Student: The target is a bacterial metallo-beta-lactamase domain-containing protein: MLRLERWTEPLAESNCYLLGEAGRAVVIDPNDPRGPLERLEALGWTPERILLTHEHCDHMAGLEALRNRWPGVRVAATAACSAGLGDTRLNMTRRMEVYLAFRGKPGVSYPPFVCRPADETYEHAWEYVWRGHRLRAVALPGHTPGSAGIFLDGDTFFSGDYLIPGEEVILRLPGGSETDYRAVTEPILRGLPPGLRICPGHGEPYILTGKE

The starting nanobody is: QVQLVESGGGLVQAGGSLRLSCAASGLIFEYYSMAWFRRAPGKEREFVAAISNLLLKTYYADSVKGRFTISRDHAKNTVSLQMNSLRPEDTAVYYCAATLSANIARLRRPEDYDYWGQGTRVTVSA

A model of the two together, with the target as the first chain:
Amino acid sequence: MLRLERWTEPLAESNCYLLGEAGRAVVIDPNDPRGPLERLEALGWTPERILLTHEHCDHMAGLEALRNRWPGVRVAATAACSAGLGDTRLNMTRRMEVYLAFRGKPGVSYPPFVCRPADETYEHAWEYVWRGHRLRAVALPGHTPGSAGIFLDGDTFFSGDYLIPGEEVILRLPGGSETDYRAVTEPILRGLPPGLRICPGHGEPYILTGKE
Amino acid sequence: QVQLVESGGGLVQAGGSLRLSCAASGLIFEYYSMAWFRRAPGKEREFVAAISNLLLKTYYADSVKGRFTISRDHAKNTVSLQMNSLRPEDTAVYYCAATLSANIARLRRPEDYDYWGQGTRVTVSA
Repeated sequence: MLRLERWTEPLAESNCYLLGEAGRAVVIDPNDPRGPLERLEALGWTPERILLTHEHCDHMAGLEALRNRWPGVRVAATAACSAGLGDTRLNMTRRMEVYLAFRGKPGVSYPPFVCRPADETYEHAWEYVWRGHRLRAVALPGHTPGSAGIFLDGDTFFSGDYLIPGEEVILRLPGGSETDYRAVTEPILRGLPPGLRICPGHGEPYILTGKE
Repeated sequence: QVQLVESGGGLVQAGGSLRLSCAASGLIFEYYSMAWFRRAPGKEREFVAAISNLLLKTYYADSVKGRFTISRDHAKNTVSLQMNSLRPEDTAVYYCAATLSANIARLRRPEDYDYWGQGTRVTVSA
């Protein structure tokens, strides 16, 4: 039976999602070098696939730790996300200390870092059947150039930094684009059918009602 | 420049089959829900079938359910309508349309579609 686990990183309060079945897993946004890895080991789950909603460090900071622990794991991302992993401005590692200081956490050391590119990239859409479960990713540029949404089995949507309850989308960070958001991403998000379970990159999962 | 070009219309006897095709260009095909509408002489456009952009689900008007099949081919950027067991009442100009919405209520409404083809004529003789 498929299990969905959420692990929230305490510094940035970003979410990692773990899909587990029969001792195997898919990881969405490995947000910390220790937390997701330790959780996978405690559950006895071996990750086979990593998916990224976007390139910001608070959603991928554990990427290399998981790759080092499980060298067979395959990473999929948009081409723009994959490129941004290697750029400390686009992945936000260069600015994380300033951001945390503004959030009342001064003095936290956050040395900039990069990650290797994804193993698979896509421009607009990507599909994968994992143990009979359908995963479909759709490129949704705006928040970042590499932003994507990920569907699971037609009933669950991992939105990254879109559709966060009580929060407006942030479009002003490096690489962000209001033009891309307004032209393509926003109409797609507004067209989502009610009843989807939204699993955002920050905050609690919820059921889409059509009133958002 | 977005273009939707329908083909495959023609004259067919009742009980026969036709396959319509719609080639899309100038848009990112994966982002669009695709639909077929039709207009019979003296009538308004009516919904025939749709296939959504996100979940790839299919929807049909009651009058064609079980006889028509909509499909899409992302490699060729085409949407097709296989029409079987045709009746004289199916005589119409058939139009291809595209929208960014996946919501079923919007997929049935012609006013919610952003792009339209020129139409292809289907005539079903008794």

Tutor: None of these binders has been made or tested; structures and outcomes alike are computed predictions.

Student: Numbering each chain sequentially, the first step puts arginine in place of the binder's Ser101, in CDR3. What happens?

Tutor: Ser101 only grazes the target's Gly191. The substitution is predicted to weaken binding. No reliable bound arrangement emerges, and so slight an original contact explains little.

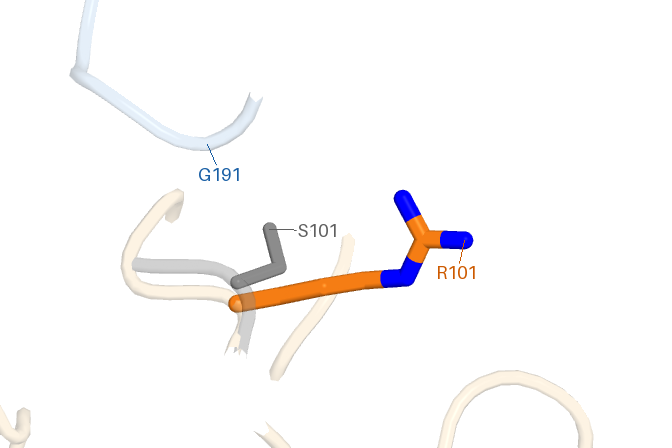
Arginine (orange) in place of Ser101 (gray), with the target's Gly191 (blue). Here and below, any dashes link polar atoms that lie close in one sampled model; only those that persist from model to model count as bonds in the text.

Student: What about phenylalanine in place of Tyr31, in CDR1?

Tutor: Tyr31 lies against the target's Val138, Val184 and Ile188 and hydrogen-bonds to the backbone of Ala139. The change is predicted to be severely damaging, and the binder's position becomes uncertain. Phenylalanine lacks only the hydroxyl, so that hydrogen bond probably matters greatly.

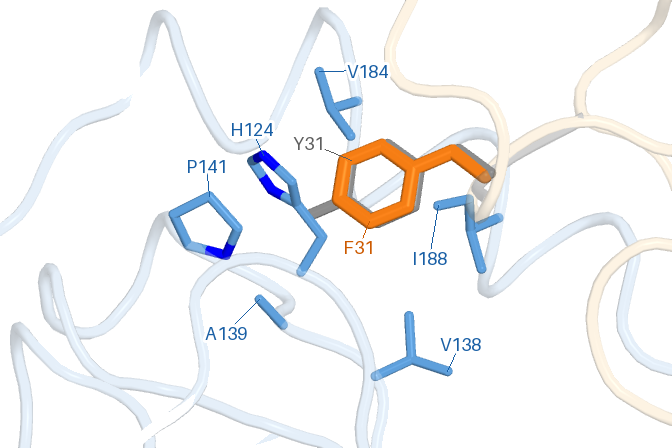
Phenylalanine in place of Tyr31, with target residues including Val138, Ala139, Val184 and Ile188.

Student: And glycine in place of Leu55, in CDR2?

Tutor: Leu55 rests on the target's Phe151 and Gly154. Glycine is predicted to diminish binding sharply, with no dependable complex. Removing the side chain probably sacrifices nonpolar contact and may loosen the loop.

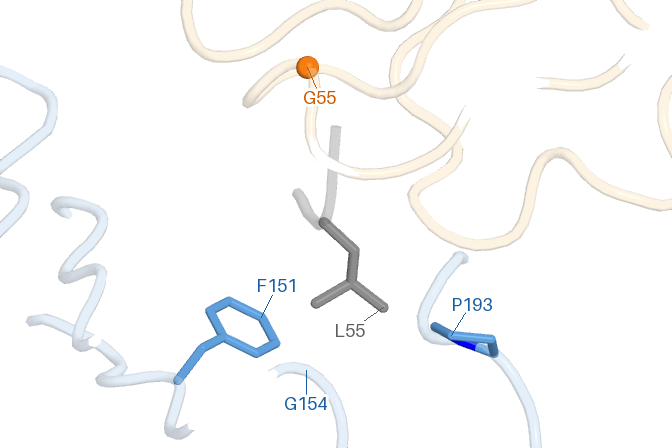
Glycine in place of Leu55, overlaid on the earlier design's pose, with the target's Phe151, Gly154 and Pro193.

Student: Suppose we combine serine in place of Ile28, tryptophan in place of Glu30 and threonine in place of Ser101?

Tutor: In CDR1, Ile28 touches the target's His124, and Glu30 touches His124 and Ala125; Ser101 skims Gly191. The combination is predicted to be highly deleterious. Its contacts are uncertain, and no single substitution can take the blame.

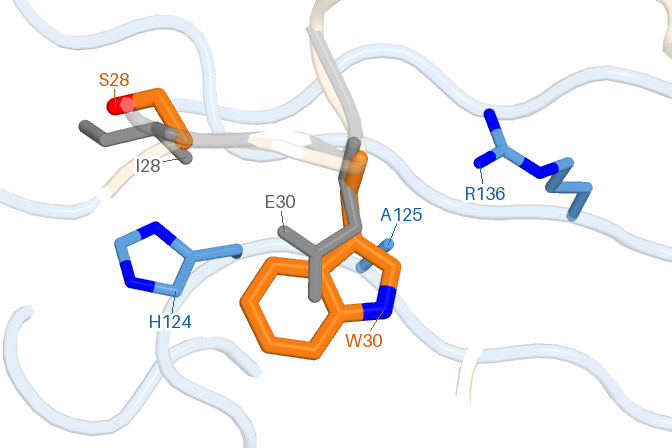
Tryptophan in place of Glu30 and serine in place of Ile28, with the target's His124, Ala125 and Arg136.

Student: How does glutamine in place of Leu55 fare?

Tutor: This replaces the leucine on the target's Phe151 and Gly154, and is predicted to weaken binding. The binder cannot be placed reliably. Glutamine has similar bulk, but its polar amide probably suits the aromatic surface less well.

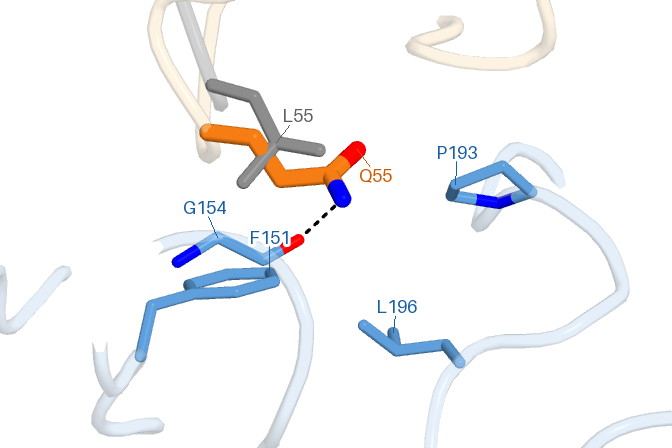
Glutamine in place of Leu55, with the target's Phe151, Gly154, Pro193 and Leu196.

Student: And asparagine in place of Glu30?

Tutor: Glu30 leans on the target's His124 and Ala125. The substitution is predicted to be neutral and is not kept. Asparagine retains only the Ala125 contact, suggesting that neither the charge nor this residue's contact with His124 is essential.

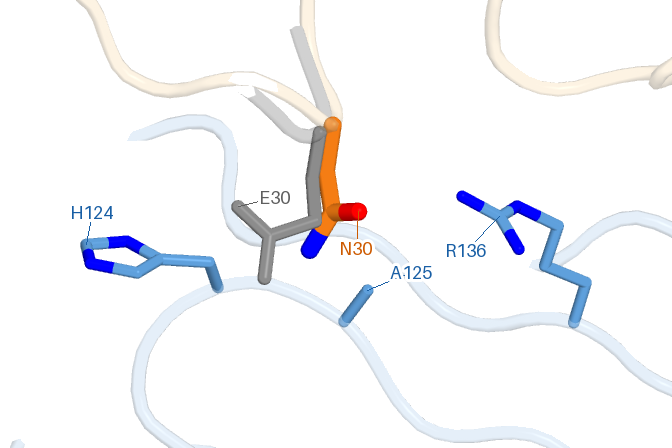
Asparagine in place of Glu30, with the target's His124, Ala125 and Arg136.

Student: What of leucine in place of Tyr31, aspartate in place of Asn53 and histidine in place of Leu54?

Tutor: Tyr31 bonds to the target's Ala139 amid nonpolar neighbors. In CDR2, Asn53 and Leu54 hydrogen-bond through their backbones to the target's Arg136, and Leu54 touches Phe151, Ile188 and Leu192. This step is predicted to weaken binding greatly, leaving no trustworthy arrangement. Losing the tyrosine hydroxyl could contribute, though the effects cannot be separated.

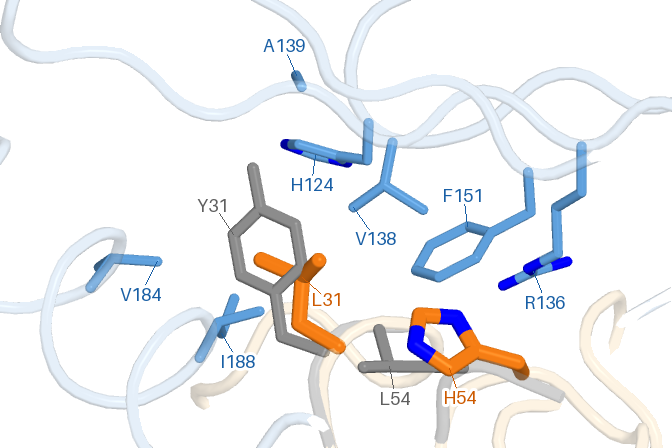
Leucine in place of Tyr31 and histidine in place of Leu54, overlaid on the earlier design's pose, with target residues including Arg136, Ala139 and Phe151.

Student: Then tyrosine in place of Ile28, threonine in place of Glu30 and leucine in place of Asn103?

Tutor: Ile28 and Glu30 meet the target's His124, while Asn103, in CDR3, bonds backbone to backbone with Gly191. The trio is predicted to be very damaging. Without a credible bound structure, the cause stays open.

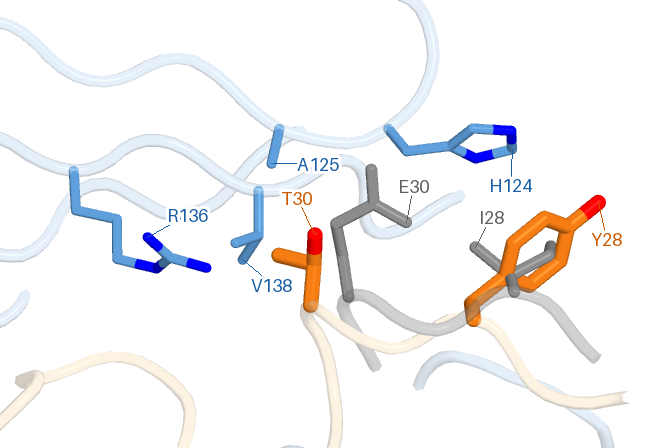
Threonine in place of Glu30 and tyrosine in place of Ile28, with the target's His124, Ala125, Arg136 and Val138.

Student: How about histidine in place of Ile28, valine in place of Leu54 and tyrosine in place of Ser101?

Tutor: On the target, Ile28 meets His124, Leu54 meets Arg136 and the nonpolar patch around Phe151, and Ser101 brushes Gly191. Together the substitutions are predicted to diminish binding substantially. The new contacts are unresolved, as is each substitution's share.

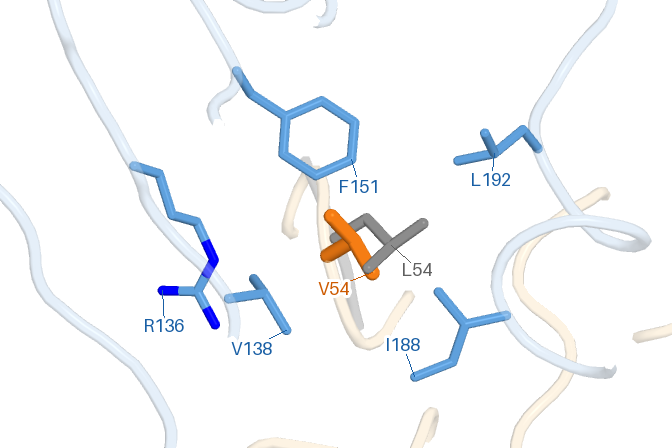
Valine in place of Leu54, with the target's Arg136, Val138, Phe151, Ile188 and Leu192.

Student: And tyrosine in place of Leu55, phenylalanine in place of Leu100 and tyrosine in place of Asn103?

Tutor: Leu55 contacts the target's Phe151 and Gly154, Leu100 in CDR3 sits against Pro187, and Asn103 bonds to Gly191. This set is predicted to be strongly deleterious. No clear complex emerges; three added rings might crowd the interface.

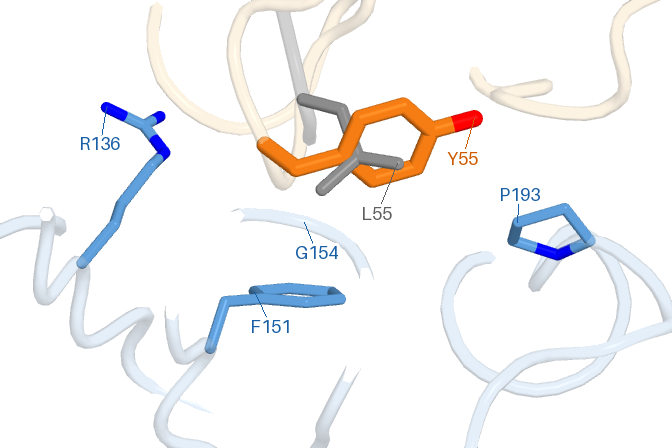
Tyrosine in place of Leu55, with the target's Arg136, Phe151, Gly154 and Pro193.

Student: What does aspartate in place of Leu55 do?

Tutor: Exchanging the leucine beside the target's Phe151 and Gly154 for aspartate is predicted to be deleterious. The placement is uncertain, but burying a charge against a nonpolar ring is probably costly. The starting nanobody remains the best design so far.

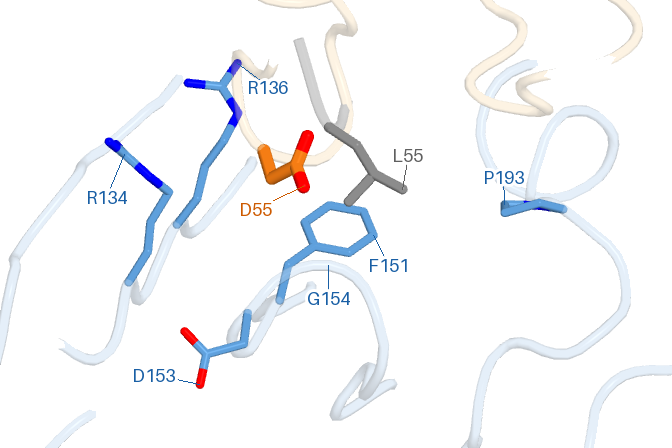
Aspartate in place of Leu55, with target residues including Arg134, Phe151 and Gly154.

Student: What about alanine in place of Glu30, tryptophan in place of Leu54 and arginine in place of Leu100?

Tutor: On the target, Glu30 touches His124 and Ala125; Leu54 meets Arg136, Phe151, Ile188 and Leu192; and Leu100 touches Pro187. The step is predicted to strengthen binding, and all three carry forward.

Ala30 makes only glancing contacts. Trp54 keeps the nonpolar partners and adds the target's Val138, but loses the bond to Arg136. Arg100 hydrogen-bonds to the backbone of Ala183 and Val184 in a target helix, and the binder's Leu55 reaches Pro193. The wider packing and new bonds may both help, but no substitution earns the credit alone.

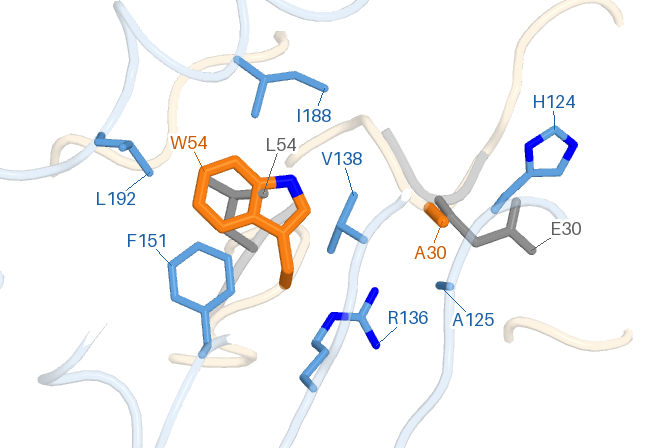
Tryptophan in place of Leu54 and alanine in place of Glu30, with target residues including His124, Arg136, Val138 and Phe151.

Student: From there, valine in place of Trp54?

Tutor: Trp54 covers the target's Val138, Phe151, Ile188 and Leu192. Valine is predicted to boost binding, giving the best design so far. It keeps Val138 and Phe151 and restores the backbone bond to Arg136. The binder's Leu55 now reaches Leu196, and its Lys57 touches Gly154 and bonds to that residue's backbone. A smaller side chain may let CDR2 settle closer. Valine also appeared in an earlier, rejected trio, which shows why a combination cannot condemn each member.

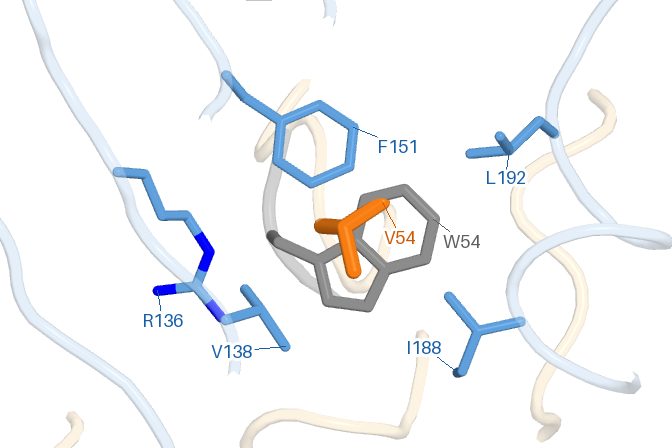
Valine in place of Trp54, with the target's Arg136, Val138, Phe151, Ile188 and Leu192.

Student: And isoleucine in place of Ala102, in CDR3?

Tutor: Ala102 shares a backbone hydrogen bond with the target's Gly191. Isoleucine is predicted to be damaging, so alanine stays. Ile102 touches Gly191 and Leu192, and Ala30 gains contact with His124, but neither binder residue 102 nor 103 still bonds to Gly191. The binder's framework His74 also loses bonds to Glu127 and Arg136. The extra bulk probably displaces the loop.

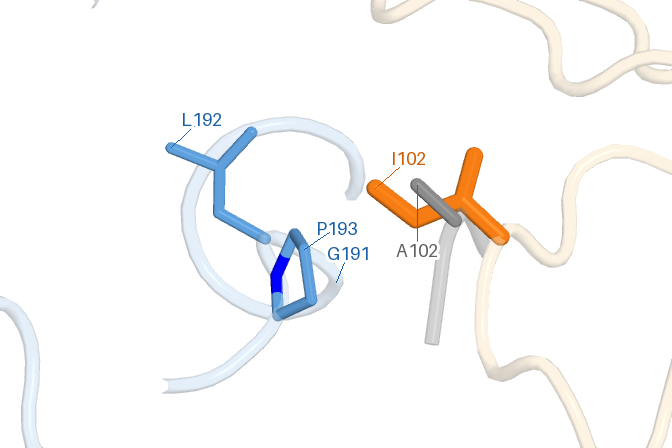
Isoleucine in place of Ala102, with the target's Gly191, Leu192 and Pro193.

Student: What follows from histidine in place of Arg106, also in CDR3?

Tutor: Arg106 has no lasting contact with the target. Histidine is predicted to be advantageous and is kept. It has no lasting contact either, while the binder's Leu55 loses Leu196 and its His74 loses the bond to Arg136. These contacts do not explain the gain.

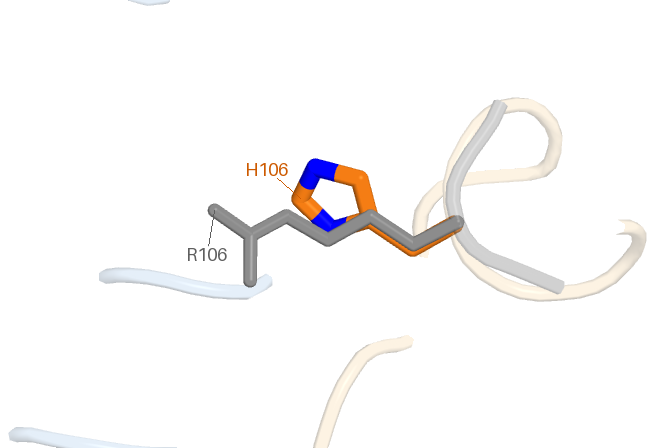
Histidine in place of Arg106, with no target residue close enough to draw.

Student: And aspartate in place of Leu55 in this design?

Tutor: Here Leu55 lies against the target's Phe151, Gly154 and Pro193. The substitution is predicted to weaken binding severely and is dropped. Asp55 keeps Gly154 and bonds through its backbone to Arg134, but leaves Phe151 and Pro193. The binder's Val54 also loses Val138, and Lys57 loses Gly154. Leucine appears to help seat its CDR2 neighbors.

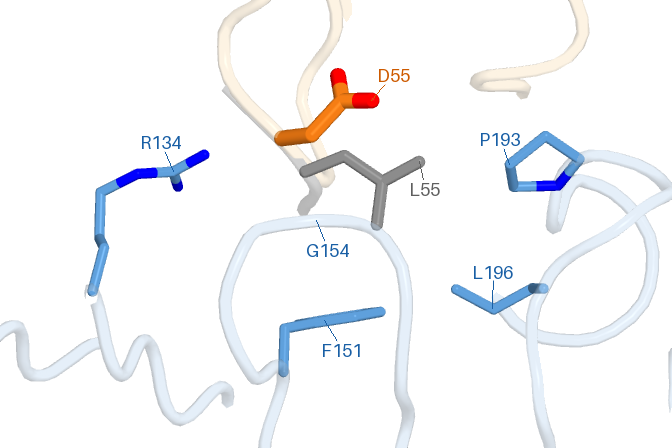
Aspartate in place of Leu55, with the target's Arg134, Phe151, Gly154, Pro193 and Leu196.

Student: Which design is best overall?

Tutor: The one with alanine in place of Glu30, valine in place of Leu54, arginine in place of Leu100 and histidine in place of Arg106. Together these are predicted to strengthen binding greatly over the start, with a confidently modelled interface.

Its sequence is: QVQLVESGGGLVQAGGSLRLSCAASGLIFAYYSMAWFRRAPGKEREFVAAISNVLLKTYYADSVKGRFTISRDHAKNTVSLQMNSLRPEDTAVYYCAATRSANIAHLRRPEDYDYWGQGTRVTVSA

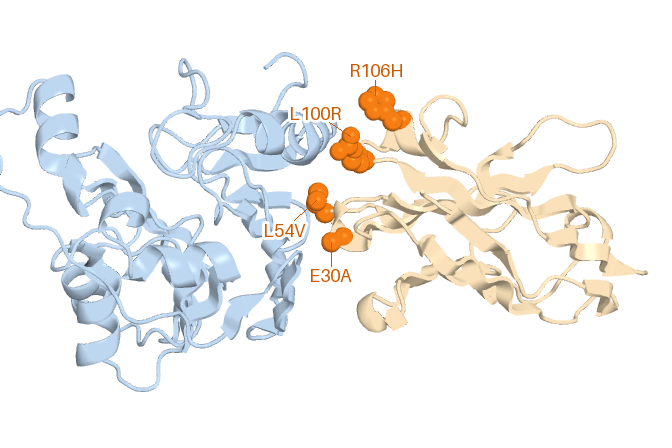
The whole final complex, with the target pale blue, the binder pale orange and side chains that differ from the start as orange spheres.

Student: So what does this target want from a binder?

Tutor: The predictions favor nonpolar packing secured by hydrogen bonds involving backbone atoms. They favor tyrosine at binder position 31, with its ring on the target's Val138, Val184 and Ile188 and its hydroxyl bonded to Ala139. Around the target's Phe151, they prefer leucine at 55 and valine over tryptophan at 54, with the binder's backbone bonding to Arg136.

In CDR3, they favor a small residue at 102, preserving the backbone bonds to the target's Gly191. Arginine at 100, bonded to the target's Ala183, and alanine at 30 are supported only in combination, while histidine at 106 is favored for unclear reasons. The predictions argue against removing the hydroxyl at 31, adding bulk at 102, or putting glycine, glutamine or aspartate at 55.